Designing a minibinder against a Psychromonas bifunctional adenosylcobalamin biosynthesis protein

Our target is the bifunctional adenosylcobalamin biosynthesis protein from Psychromonas.

Here is the target sequence: MVQLFIGGVRSGKSDAAEDLLLELTKNNALKPAYIATSIAFGEETIERIKLHQQNRELRFGQPITTHELNYQTLDLLSVLKSLDKPDNIVLIECLSTWVGWYLSLENTLQENLAIMAEQQTALLAFLKDAKCHVIIVTGEVGCGLIGETPLQRRYADQLGKLNQKVAAISEQVYLLTAGLKQQLK

And here is our starting binder: LRLLSARREGRRRILFYEADDFYALVFIMPDPEDPDPGMDVAIVHIRPKDKPHFDEVRFYRVRRQ

Computed backbone of the complex, before any changes:
Amino acid sequence: MVQLFIGGVRSGKSDAAEDLLLELTKNNALKPAYIATSIAFGEETIERIKLHQQNRELRFGQPITTHELNYQTLDLLSVLKSLDKPDNIVLIECLSTWVGWYLSLENTLQENLAIMAEQQTALLAFLKDAKCHVIIVTGEVGCGLIGETPLQRRYADQLGKLNQKVAAISEQVYLLTAGLKQQLK
Amino acid sequence: LRLLSARREGRRRILFYEADDFYALVFIMPDPEDPDPGMDVAIVHIRPKDKPHFDEVRFYRVRRQ
């Protein structure tokens, strides 16, 4: 079962997705896991990561496995495949940053786009046959008219197309605007 | 903004900043599709301090140094 949460900056999309994760976990005795785009730079950010982990465990009343993806070890599919069991529920935060990090890799643009396309194809194939429950957070993309770069246009195109394909596979799709949840699918 | 880390990896610079309520991970690198060879792109990934993850990406055109 795949559910998608879409929203802009400060839309409440992450809070709404986490609320659903908690609800489904408690009501169905599922094992929650969190896949987060994160990076540790220095001791201060490490301490914040540990604090967030502790706070999530307190909120859920049980341990929650957190899988951190950073720009150097960016392999979402390996993590997802390791969690593909019917009693697992996985929250992915988020496709926006995942796409952005592929475009930030040190390769040529063409190489980055090729790597990203392979990973997106593998993600879509996984979601179609997933045994685990999956909750996905993504950003709504619009065209910025001022300050736009060629790479920003690539990012918006790539994320927008990925969002359409993920939404097509998802059983439920929600849009968050100003903290208000609207069901689109 | 407080700079916490700066490094160069090949043709990109990677900067990590702390603000009052967020972190920013910044990649400054060539954009081969930009027609001005004197310009780089800055790809800025933003992580609110109250969240355990990055959730925003911004793009800026910057002069190559």

Every structure here is computed, so take each effect on binding as a prediction, not a measurement.

1. We begin with D50E, in a binder loop where the aspartate only grazes the target's H52. When D50E is introduced, the predicted complex is about as tight as before. The glutamate's backbone hydrogen-bonds to H52, while the binder's H45 loses its bond to target W101, and the two changes may cancel. The starting design remains our template, the best design so far.

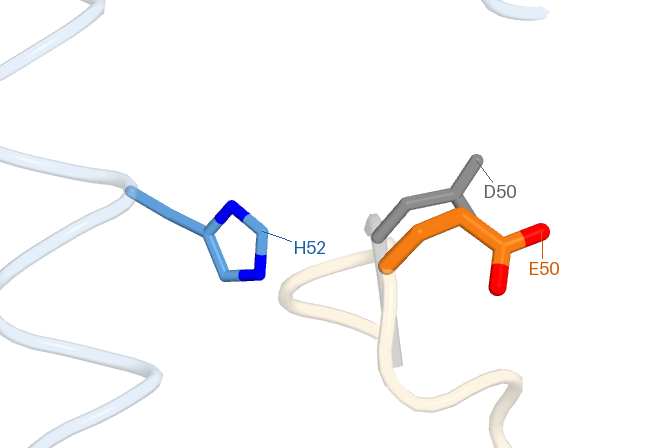
D50E beside target H52, with the old side chain in gray, the new one in orange and target residues in blue. The close-ups each come from a single predicted structure, whose polar contacts are dashed; the text follows the consensus of the predictions, so the two can differ.

2. Now take F27W/E33F/V41P/D55Q. The binder's F27 rests on target Y71 and S104, and its E33 touches L109 and P150 and forms a salt bridge with R154. Its V41 and D55 hardly reach the target. From what the model says, this mutant likely diminishes binding. It yields no reliable complex, so we have no contacts to inspect. Proline in a strand is a reasonable suspect, since it cannot donate a backbone hydrogen bond, but nothing isolates it. We keep the template.

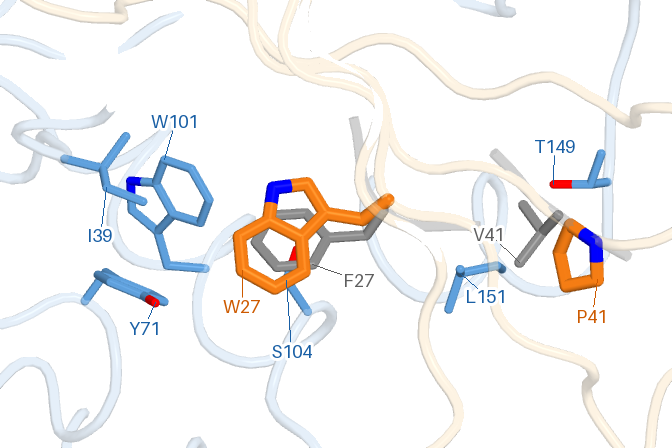
F27W and V41P, with target Y71, W101, S104, T149 and L151.

3. Next is F59W, on a binder strand, where the phenylalanine lies against target L151, Q152 and Y155. Here the predicted affinity falls below the template's. Tryptophan reaches the same residues, but the binder's I43 loses touch with L151, and its H45 loses hydrogen bonds to target W101 and S104. Perhaps the larger ring fits only by shifting the neighboring strand. F59 stays.

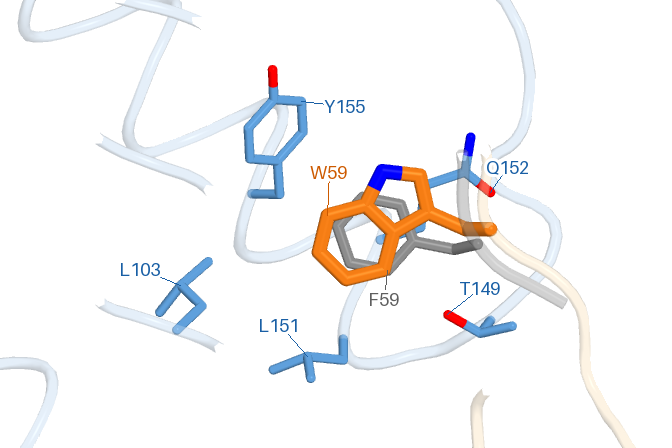
F59W, with target L151, Q152 and Y155.

4. Consider L25E, which replaces a strand leucine touching target F41 and Y71. With L25E, the binder may well bind the target more avidly. The glutamate hydrogen-bonds to target W101, presumably through the indole NH, which leucine cannot do. The surroundings adjust too: binder F16 and Y23 settle against target I39, and binder E9 bonds to Y71, although binder H45 and F54 give up hydrogen bonds. The gain may come from this whole rearrangement. L25E becomes the template.

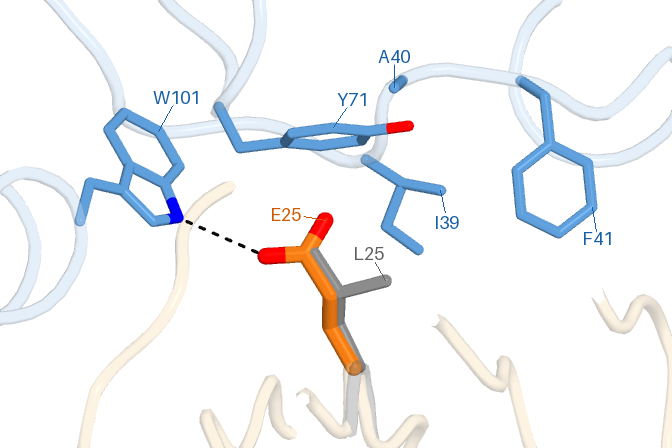
L25E, with target I39, F41, Y71 and W101.

5. Our next mutant is R2K/E9I/I14E/M29F. The binder's R2 brushes target E44, its E9 and I14 both engage Y71, and its M29 rests on S104. With these mutations, the binder is expected to bind about as tightly. K2 makes no lasting contact, I9 leans on target E106, and F29 reaches L151 as well as S104. The binder's E14 takes over the hydrogen bond to Y71 but sits near the like-charged E106. Gains and losses may offset each other, and the template stands.

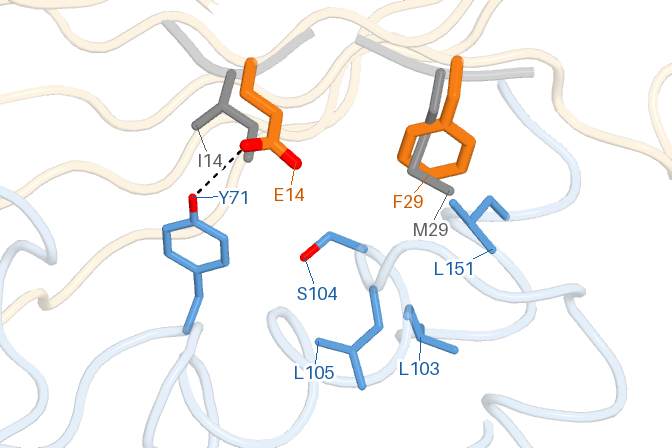
M29F and I14E, with target Y71, S104 and L151.

6. Now we try E18Y/E33L/E56R/F59I. The binder's E18 sits near the target's acidic E44, its E33 pairs with R154, its E56 touches V9, and its F59 covers L151, Q152 and Y155. When these mutations are introduced, the predicted complex is far weaker. The model cannot place the binder with confidence. Losing the ring at position 59 could matter, but so could any of the other changes. We carry none forward.

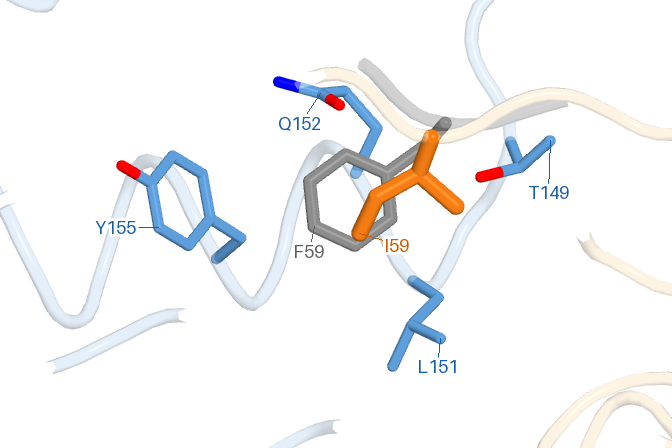
F59I, with target T149, L151, Q152 and Y155.

7. R11L changes a binder loop arginine that only skims target E106. From what the model says, R11L likely has little effect on binding. The leucine hydrogen-bonds to E106 through its backbone, which needs no particular side chain. The arginine's charge apparently contributes little, and the template is unchanged.

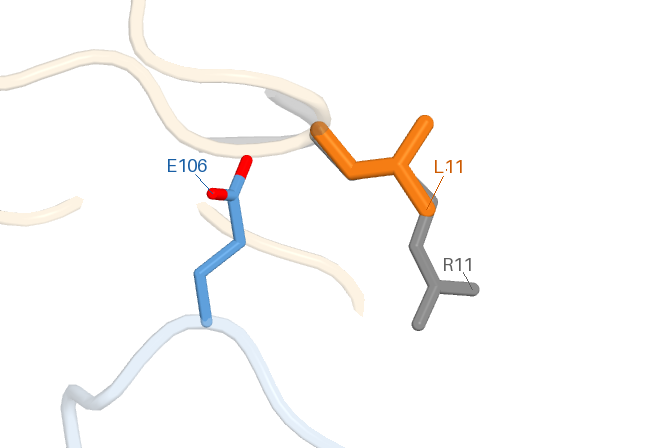
R11L beside target E106.

8. With E18N, we alter only the binder glutamate that lies close to target E44. The predicted affinity stays roughly at the template's level. Asparagine turns that pairing of like charges into a hydrogen bond, and the binder's H45 regains its bond to target S104 while losing touch with T97. It looks like better chemistry, but the repulsion may have been mild all along, perhaps softened by the target's R48. We keep E18.

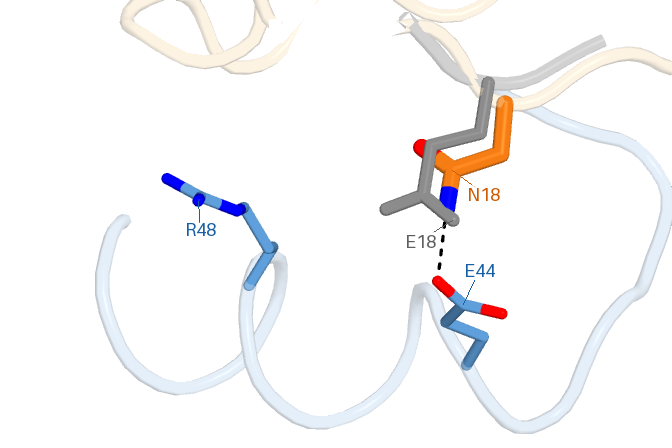
E18N, with target E44 and R48.

9. Next comes R47H, at a binder strand position that leans on target I39. With R47H, the binder may well bind the target much as before. Histidine keeps the I39 contact, with some small shifts elsewhere. I39 is nonpolar, so it probably cares more about the surface we offer than about arginine's charge. The template stays.

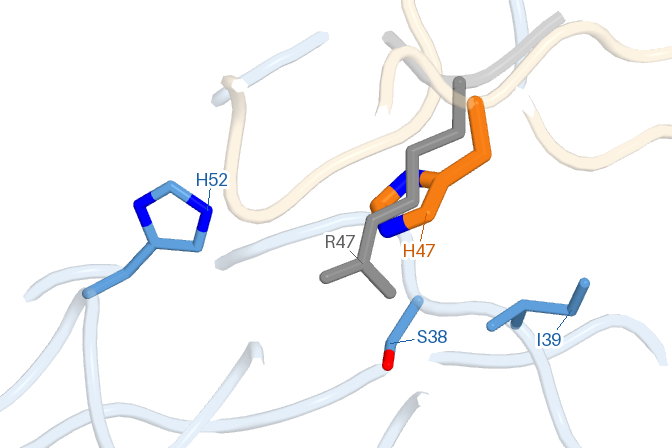
R47H, with target S38, I39 and H52.

10. Now look at P32E, in a binder loop where the proline touches target L109. With P32E, the binder is expected to bind far more tightly. The glutamate lies along both T108 and L109 and hydrogen-bonds to the backbone of L109. A carboxylate suits an exposed backbone NH, and proline's side chain offers no such acceptor. Removing the ring may also let the loop settle. Our template now carries L25E/P32E.

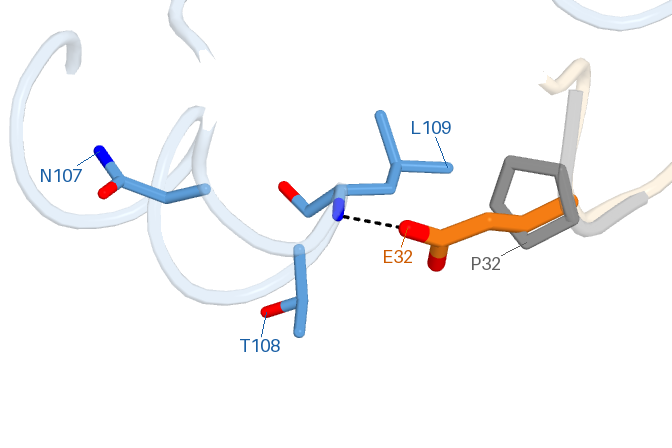
P32E, with target N107, T108 and L109.

11. We move to R12K/E32K/H53Y/Y60T. The binder's R12 bonds to the backbone of target S104, its E32 holds T108 and L109, its H53 bonds to E93, and its Y60 grazes T149. When these mutations are introduced, the predicted complex is far weaker. K12 keeps its backbone bond and adds target L105, and T60 stays marginal. But K32 has no stable partner, and Y53 touches target S14 and E93 without the hydrogen bond. Lysine cannot accept a bond from the L109 backbone, which makes E32K a plausible cause, though it is not tested alone. We keep the template.

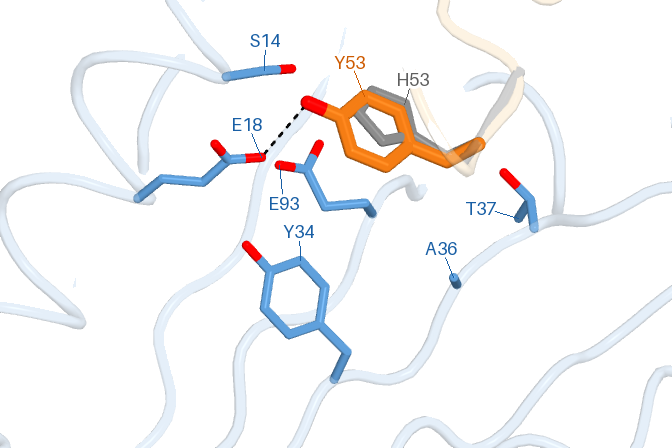
H53Y, with target S14, Y34, A36, T37 and E93.

12. Y23H changes a binder strand tyrosine that lies against target I39 and R48 and hydrogen-bonds to R48. From what the model says, Y23H likely diminishes binding. Histidine gives up those contacts and touches target F41 instead. New hydrogen bonds appear elsewhere, but the binder's D55 loses a salt bridge to target K13. The shorter side chain probably cannot span the site as tyrosine does, so Y23 stays.

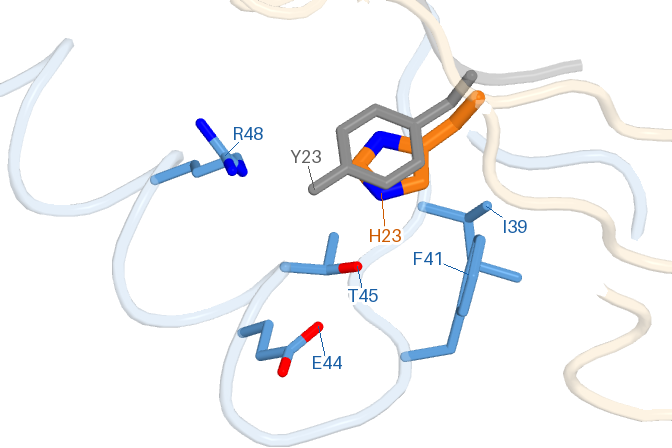
Y23H, with target I39, F41, T45 and R48.

13. Then we have H45F, where the binder's histidine sits against target T97, G100 and W101. The predicted affinity is essentially retained. Phenylalanine covers the same patch, suggesting that either flat ring will do. The binder's E25 loses its hydrogen bond to W101, so that bond may not be the whole story behind L25E. The template is unchanged.

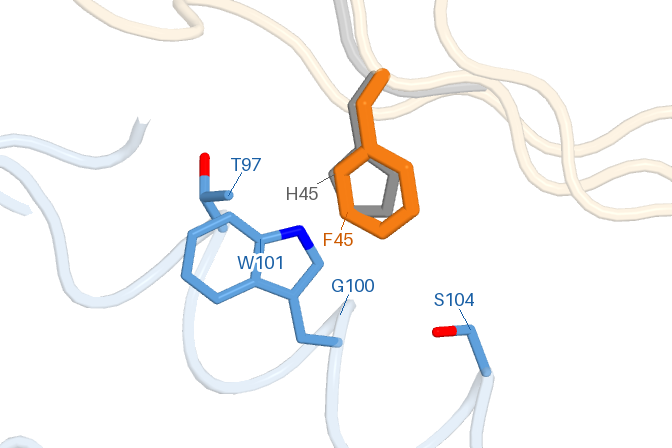
H45F, with target T97, G100, W101 and S104.

14. S5E replaces a binder strand serine that has no consistent target contact in this template. With S5E, the binder may well bind the target just as before. The glutamate only brushes target F41 and G42. Binder R7 and E25 gain bonds to the backbone of target A40, while the salt bridge from binder D55 to K13 disappears. This looks like an even trade, and we keep the template.

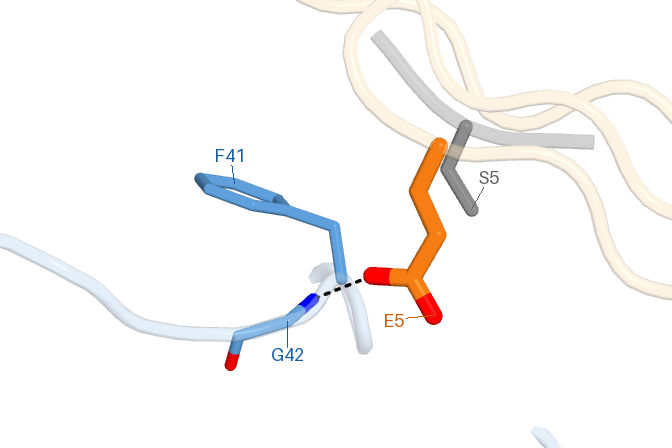
S5E, with target F41 and G42.

15. Now consider S5E/H45F/R47M/P52D. We have just met the binder's S5 and H45; its R47 touches target I39, and its loop residue P52 rests on target Y34 and H52. With these mutations, the binder is expected to bind more tightly. E5 leans on target F41, and F45 covers the histidine's patch. M47 spans target I39 and I49, a good setting for a flexible nonpolar chain. D52 touches target I49 and H52 and forms a salt bridge with target R56. Since S5E and H45F each change little alone, R47M and P52D are the likelier contributors, though the combination may matter. This mutant becomes the template.

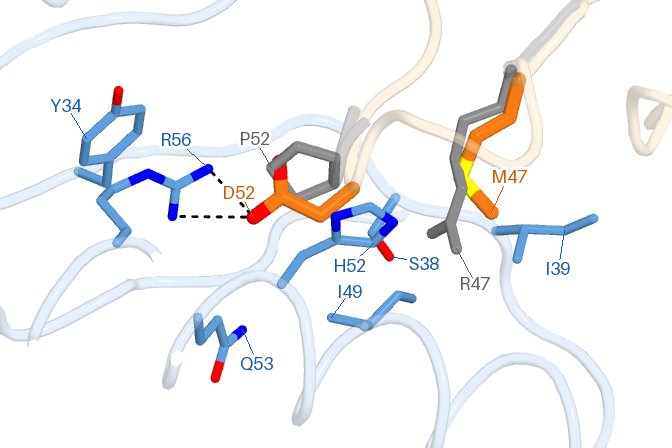
P52D and R47M, with target Y34, I39, I49, H52 and R56.

16. E33K reverses the charge of the binder glutamate that touches target L109 and P150 and pairs with R154. When E33K is introduced, the predicted complex is about as tight as before. Lysine loses the salt bridge but keeps the L109 and P150 contacts, so the side chain's carbon stretch may matter more than its charge. The template stands.

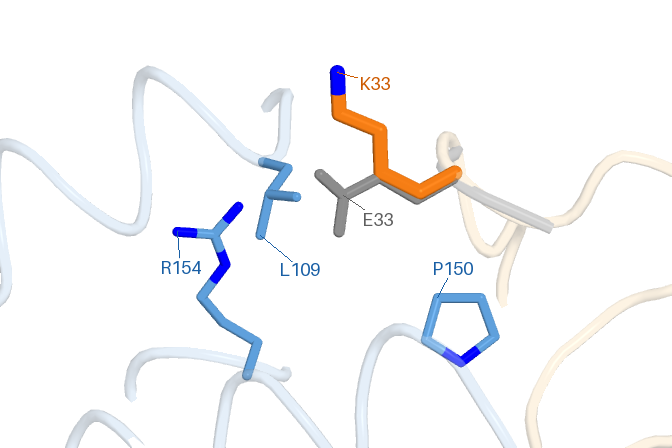
E33K, with target L109, P150 and R154.

So our best design is mutant 15, which carries S5E/L25E/P32E/H45F/R47M/P52D. It has a confidently modeled interface and is predicted to bind far better than the starting design.

Here is its sequence: LRLLEARREGRRRILFYEADDFYAEVFIMPDEEDPDPGMDVAIVFIMPKDKDHFDEVRFYRVRRQ

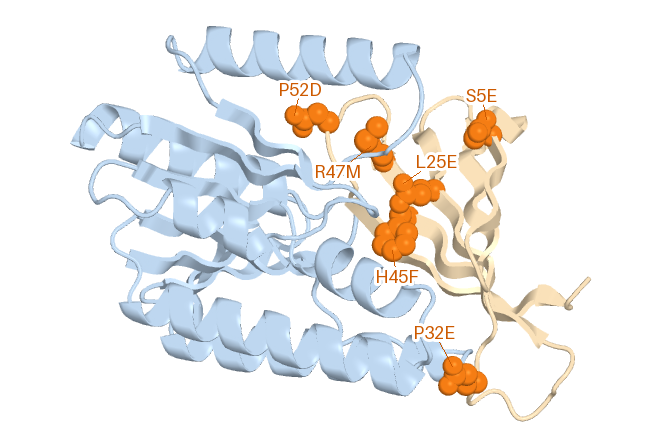
The final complex, with the target in pale blue, the binder in pale orange and the side chains that differ from the start as orange spheres.

What does this target want from a binder? The predictions most clearly favor glutamate at binder position 32, meeting the backbone of target L109, and glutamate at 25, beside target W101. They also favor tyrosine at 23, across target I39 and R48, and phenylalanine at 59, against L151, Q152 and Y155. Either histidine or phenylalanine serves at 45. Methionine at 47, against the target's isoleucines, and aspartate at 52, facing its R56, are favored as part of a group. The binder's F54 also sits centrally, touching target T37, I39 and W101, but we never vary it.

The predictions argue against tryptophan at 59 and histidine at 23 and, less directly, against lysine at 32 and a strand proline at 41. And they give little reward for tuning charge at binder positions 11, 18 or 33, however inviting the target's nearby charges look.